# Side-chain preferences of a nanobody against a DUF3828 domain-containing protein

This site on a DUF3828 domain-containing protein from Enterobacteriaceae sets exposed helical isoleucines among lysines and beside an acidic loop. A binder must cover the nonpolar patch while leaving the surrounding charges paired or solvated.

Target sequence: MKSNLILAILLLPTLASAAQKFPPEVSAALQFNKWYISQIIIGKEPLKNYEALRPYVTRETISKLKAMDKLDPDEYDVPDVDMFIKAQGYEDDWGIVSARALDYDAACMQVYISFGKKRDHTVIDCMVKEDGVWKVESVASMNISDNLMME

Starting nanobody (VHH): EVQLVESGGGVVQPGGSLRLSCAASGFTISDHLMYWYRQAAGIERELIAAIMTDGSPAYVDSVKGRFTISRDNSENTMYLQMNSLRAEDTGLYYCARQVGRQHPYKPDLGLLSWGQGTLVTVSS

Modelled complex:
Amino acid sequence: MKSNLILAILLLPTLASAAQKFPPEVSAALQFNKWYISQIIIGKEPLKNYEALRPYVTRETISKLKAMDKLDPDEYDVPDVDMFIKAQGYEDDWGIVSARALDYDAACMQVYISFGKKRDHTVIDCMVKEDGVWKVESVASMNISDNLMME
Amino acid sequence: EVQLVESGGGVVQPGGSLRLSCAASGFTISDHLMYWYRQAAGIERELIAAIMTDGSPAYVDSVKGRFTISRDNSENTMYLQMNSLRAEDTGLYYCARQVGRQHPYKPDLGLLSWGQGTLVTVSS
Repeated sequence: MKSNLILAILLLPTLASAAQKFPPEVSAALQFNKWYISQIIIGKEPLKNYEALRPYVTRETISKLKAMDKLDPDEYDVPDVDMFIKAQGYEDDWGIVSARALDYDAACMQVYISFGKKRDHTVIDCMVKEDGVWKVESVASMNISDNLMME
Repeated sequence: EVQLVESGGGVVQPGGSLRLSCAASGFTISDHLMYWYRQAAGIERELIAAIMTDGSPAYVDSVKGRFTISRDNSENTMYLQMNSLRAEDTGLYYCARQVGRQHPYKPDLGLLSWGQGTLVTVSS
């Protein structure tokens, strides 16, 4: 009589409400980055899986990724830097993904996403709404160094 | 000294279940990305599952839904629950720890620390 009444009833009506901890654009960025790093960790190549990217990444960005994949290797030699995580490698704790900040401009909602427990590696996801769904339009690295034609 | 010791392998019929254990010493298992690999005779070692430092699992498609990776931090032990076993699951099962910065898409197995393996045989 008593134990089933107390625990089962009081907390379950808020199941949908508990999932809404962050704004939708932040939740979408977190879901994408967690899914993406998990694919890399298990040895998959999500950058080339355009259908799997479709729920998370805009059609425009996927189209540009396809176009870049068709470039002549003699004219376009790209190092092994993954365009979404902005790194050539990953540390063993990068499966820990956190949202650090949300900023705003006229182009997109900028979500700051960090990988790892120390949050030493941060990317900025430019989030836009496509057909009512928040998706990644572009990604920038937060780690800035001088790289403009100095040598 | 870092050690990984697998146990729980054995002979089982198709459709059966086994639970593998990987006891770790010399490090804290929850601080590292941990893997299960398997190796059939004459084939290269194959990644099958990973558990991330936050406890999130990941699986290759061939075992997803049948295998469950987990760990018990108080026992410093990782597990692989294997259900609905098939003949093609036969092989030597290894646990492994990532020790270096790994490359995307092309894992360097030299950046893993390995156990000795436990044999799983699925036969009628």

Nothing here is measured: all structures and effects on binding are model predictions. Each step mutates the reference, the best design up to that point. Numbering is sequential along each chain and follows no antibody scheme.

## The face against the acidic loop

Step 1 makes L33->R in CDR1, where leucine rests against target I41 and D92. When it is introduced, the predicted complex is far weaker, and leucine stays. The variant cannot be placed reliably, but a charged group plausibly suits I41 poorly.

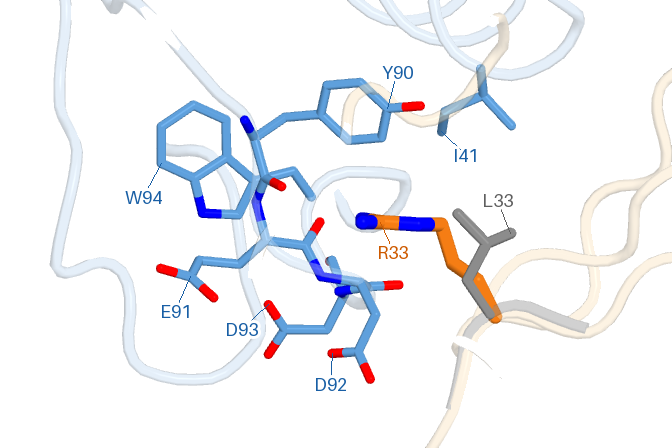
L33->R overlaid on the earlier pose near target I41 and D92, with the old side chain gray, the new one orange and target residues blue. The close-ups each come from a single predicted structure, whose polar contacts are dashed; a bond that most other predictions lack is treated as absent in the text.

Step 2, T53->S, trims a CDR2 threonine that contacts target D93. With serine in place, modelled binding is about the same, and the reference stands. Serine touches target I96 instead, while binder Y35 loses its hydrogen bond to the target I41 backbone. The threonine methyl seems to contribute little.

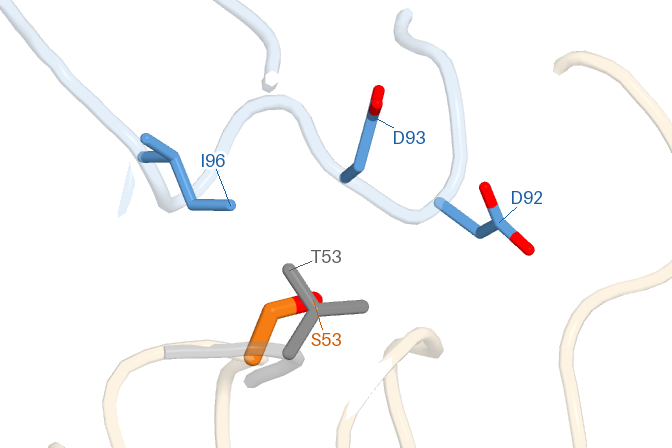
T53->S beside target D92, D93 and I96.

Step 3, Q98->H, replaces a CDR3 glutamine that touches target D92 and hydrogen-bonds to the backbone of target Y90. Given this mutation, the binder is expected to bind worse, so glutamine remains. No dependable pose emerges, though a rigid ring may fail to reproduce the amide's reach.

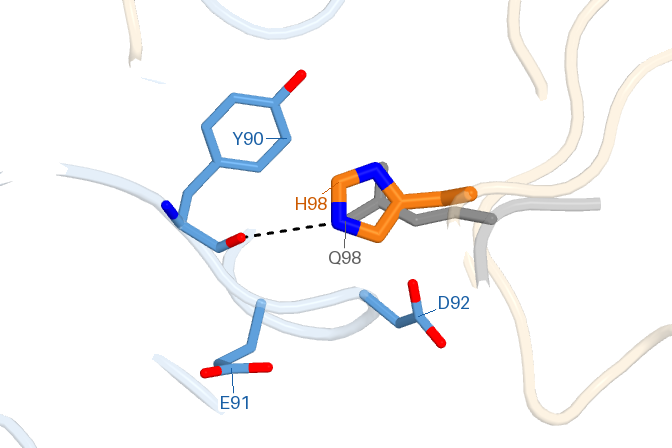
Q98->H beside target Y90, E91 and D92.

## The CDR3 loop

Step 4, H103->R, alters a residue that only grazes target Q88 and Y90. Predicted association is favored over the reference, and the mutation is carried forward. Arginine brushes the same residues plus target G89, contacts too marginal to explain the gain.

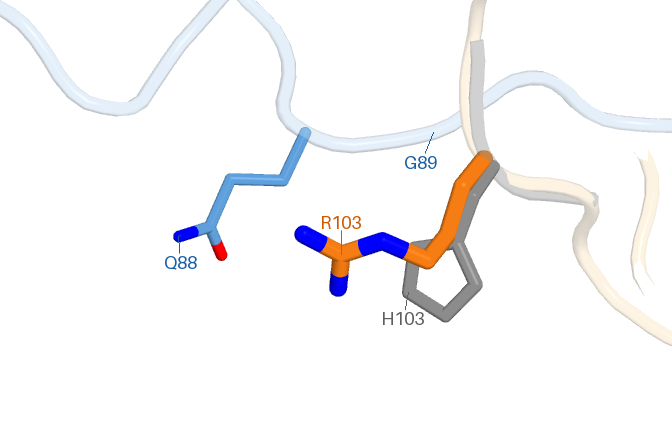
H103->R near target Q88 and G89.

Step 5, Y105->W, enlarges a ring that lies against target I40, E45 and P46 and hydrogen-bonds to D82. The variant is predicted to bind worse and is dropped. Tryptophan contacts target K44 through L47 and D82 and bonds to the K44 backbone, but gives up I40 and the D82 hydrogen bond. Binder Y35 and S56 also lose hydrogen bonds, suggesting that the larger ring shifts the interface.

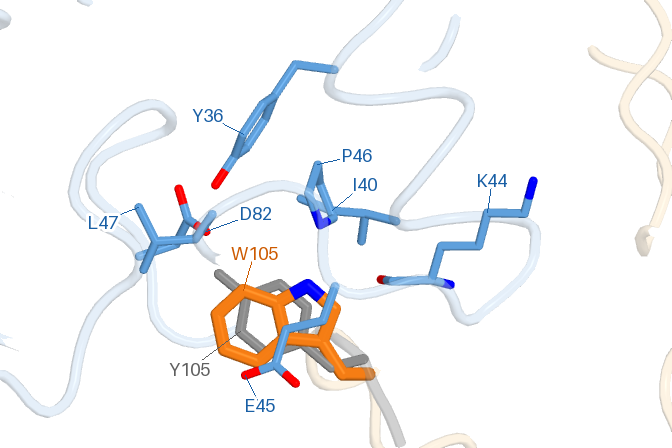
Y105->W among target I40, K44, E45, P46, L47 and D82.

## CDR1 and CDR2 along the helices and loop

Step 6, T53->L, returns to the threonine beside target D93. The prediction flags a possible affinity gain, and this variant becomes the reference. Leucine keeps D93 and reaches target I96 and K117, although binder Q98 loses its bond to target Y90. Added nonpolar contact with the isoleucine and the lysine's hydrocarbon stem probably outweighs that loss.

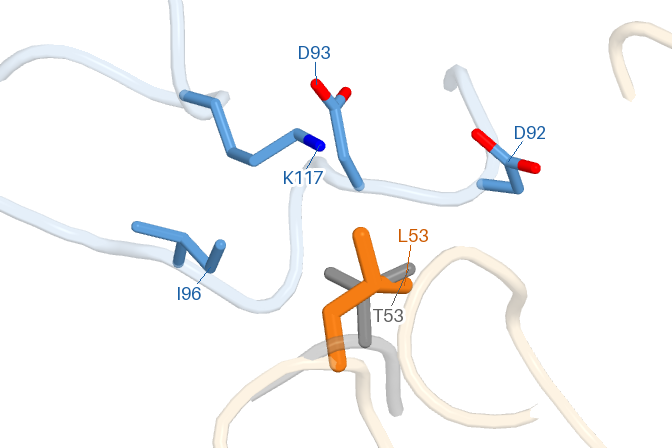
T53->L with target D92, D93, I96 and K117.

Step 7, H32->R, replaces a CDR1 histidine hydrogen-bonded to target D92. When arginine is introduced, the computed complex is much weaker, so histidine stays. Arginine forms a salt bridge with D92, and binder Y35 and Q98 gain bonds to target Y90, while binder L53 leaves target K117. These contacts do not readily explain so large a loss.

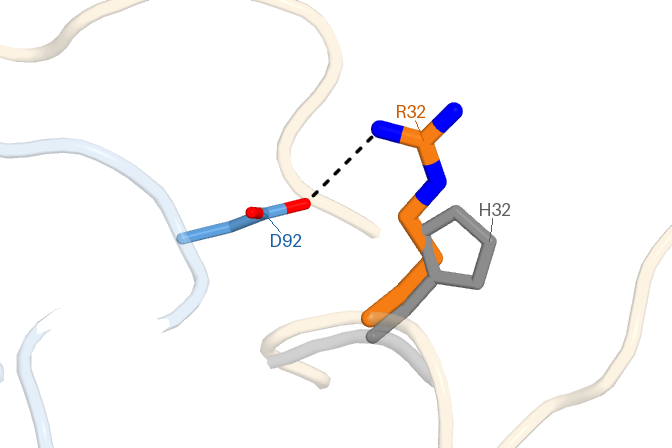
H32->R next to target D92.

Step 8, D31->N, neutralizes a CDR1 aspartate in glancing contact with target D92 and K117. With asparagine in place, predicted binding is far weaker, and the reference is unchanged. Neither N31 nor binder L53 reaches K117, so the negative charge may help hold that lysine nearby.

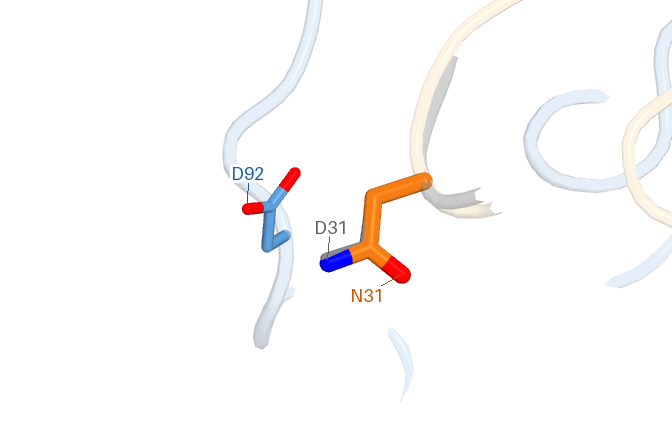
D31->N near target D92, with the earlier binder overlaid on the new pose.

Step 9, Y59->R, changes a CDR2 residue at the fringe of target I42 and K44. If given arginine, the binder is expected to bind worse, so tyrosine is retained. Arginine skims only I42, and binder L53 again loses target K117. Repulsion from target K44 is one possible cause.

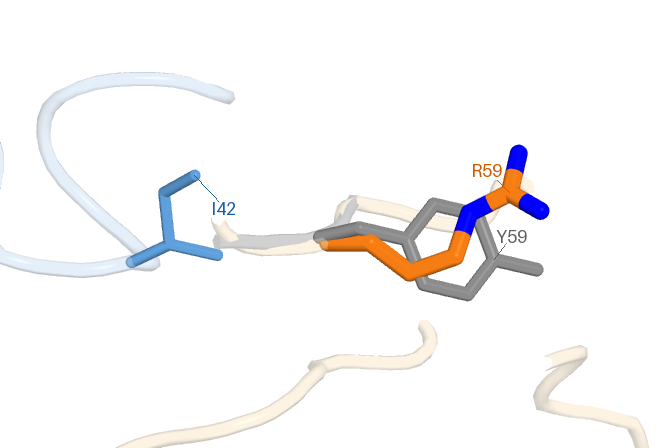
Y59->R near target I42.

Step 10, A58->I, enlarges a CDR2 alanine seated on target I42. Modelled association is disfavored relative to the reference, which keeps alanine. Isoleucine adds target S38 and I41, and binder Q98 and R101 gain contacts. However, binder M52 leaves S38, and binder D54 and S56 lose their bonds to target K34. The bulk probably displaces CDR2.

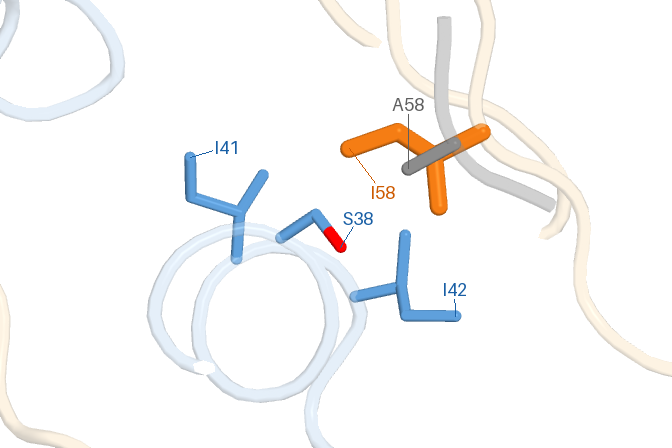
A58->I against target S38, I41 and I42.

Step 11, L53->Y, puts a ring where leucine meets target D93, I96 and K117. This variant is dropped, with far worse predicted binding. Tyrosine keeps those neighbors, but binder M52 loses target G95, and the bonds from binder D54 and S56 to target K34 disappear. The spot seems to accommodate leucine but not a long, rigid aromatic group.

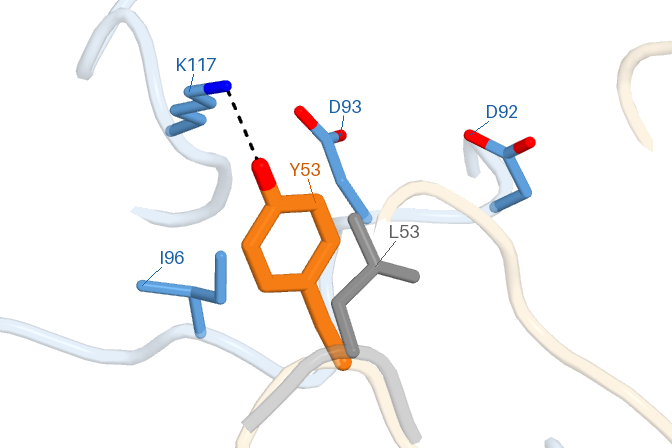
L53->Y with target D92, D93, I96 and K117.

## The isoleucine patch and its polar rim

Step 12, P104->L, replaces a CDR3 proline lying against target I40, Q88 and G89. The prediction points to a possible affinity gain, and leucine joins the reference. It retains those contacts and adds target D82, while binder Y35 gains a hydrogen bond to target Y90. Fuller packing or a freer backbone could be responsible.

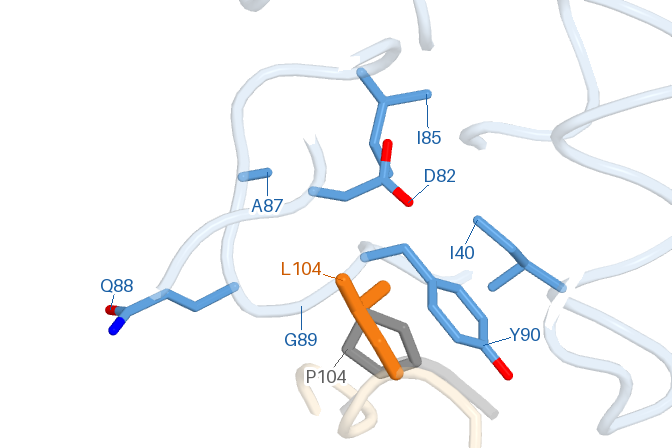
P104->L among target I40, D82, Q88, G89 and Y90.

Step 13, A50->I, extends a CDR2 alanine that scarcely reaches target I41 and I42. When it is introduced, the modelled complex is far weaker, and alanine stays. Isoleucine now presses on both residues, but binder Y35 loses its contacts with target I41 and Y90. Crowding likely outweighs the hydrophobic match.

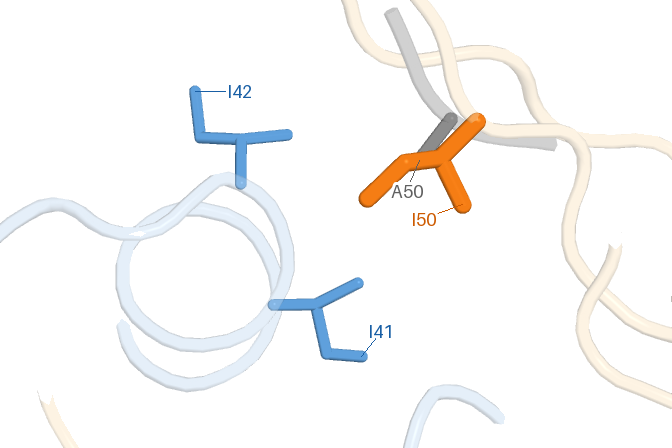
A50->I facing target I41 and I42.

Step 14, S56->D, changes a CDR2 serine hydrogen-bonded to target K34. With aspartate in place, computed binding is about the same, and serine is retained. Aspartate lies against K34 in a salt bridge, perhaps gaining little because binder D54 already pairs with that charge.

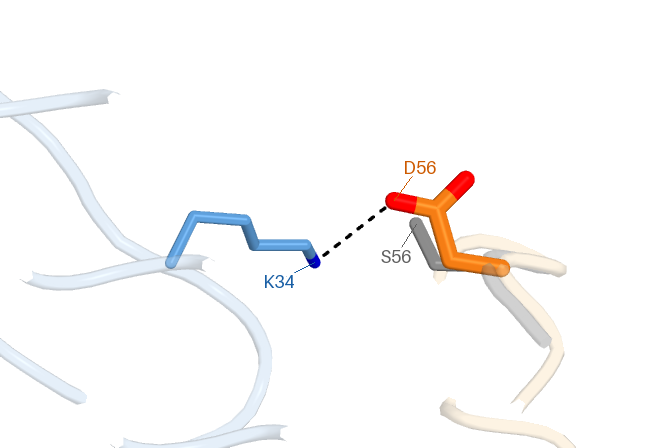
S56->D next to target K34.

Step 15, R103->F, replaces the CDR3 arginine that skims target Q88, G89 and Y90. Given phenylalanine, the binder is expected to bind about equally well, so arginine remains. The ring makes the same faint contacts, and binder Y105 loses packing against target D82. Positive charge therefore seems unlikely to explain arginine's advantage over histidine.

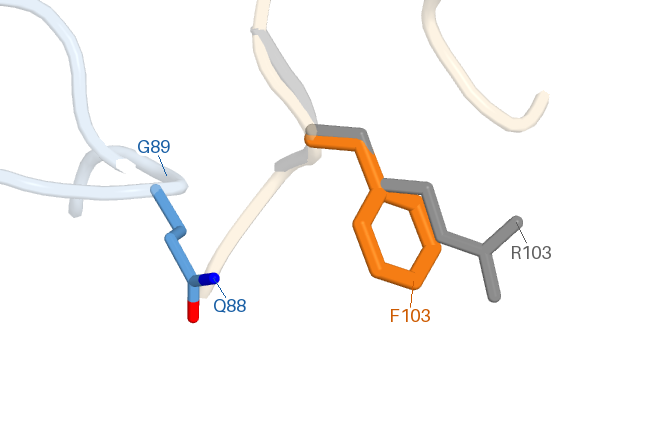
R103->F near target Q88 and G89.

Step 16, Y35->E, removes a CDR1 ring that rests on target I41 and hydrogen-bonds to its backbone and to target Y90. Predicted association is on par with the reference, which stands. Glutamate hardly reaches either residue, and binder Y105 again loses packing against target D82. The tyrosine's contacts appear dispensable, so their loss alone probably does not explain step 13.

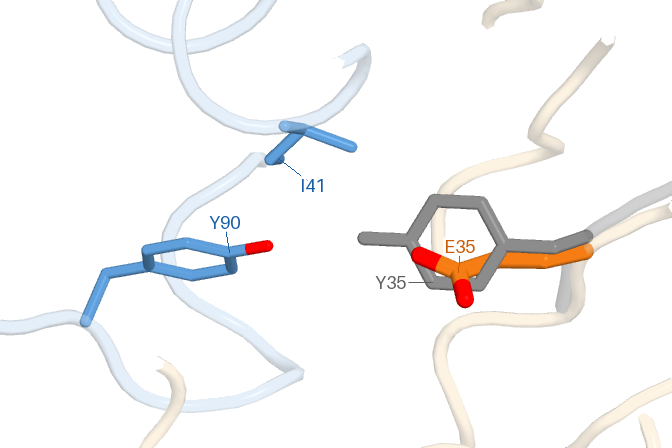
Y35->E near target I41 and Y90.

## The whole interface

The best design carries T53->L/H103->R/P104->L. It is predicted to bind far better than the starting nanobody, with a confidently modelled interface.

Final sequence: EVQLVESGGGVVQPGGSLRLSCAASGFTISDHLMYWYRQAAGIERELIAAIMLDGSPAYVDSVKGRFTISRDNSENTMYLQMNSLRAEDTGLYYCARQVGRQRLYKPDLGLLSWGQGTLVTVSS

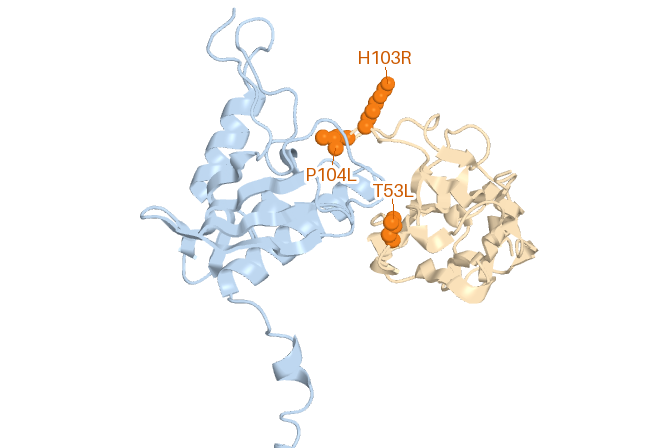
The final complex, with the target pale blue, the binder pale orange and side chains that differ from the start as orange spheres.

The predictions favor moderately sized aliphatic side chains at the main packing positions: binder L33 on target I41, L53 on target I96 and K117, and L104 between target I40 and the Q88 loop. Around these, they favor keeping the polar pairings of binder H32 and Q98 with target D92, Y105 with target D82, and D54 and S56 with target K34, along with an acidic residue at binder position 31. There is latitude at binder positions 35 (tyrosine or glutamate), 56 (serine or aspartate) and 103 (arginine or phenylalanine).

On the binder, the predictions disfavor arginine at 32, 33 and 59, histidine at 98, tyrosine at 53, tryptophan at 105, and isoleucine in place of the small alanines at 50 and 58. Added bulk tends to be favored only where it leaves CDR2 paired with target K34 and avoids crowding target I41 and I42.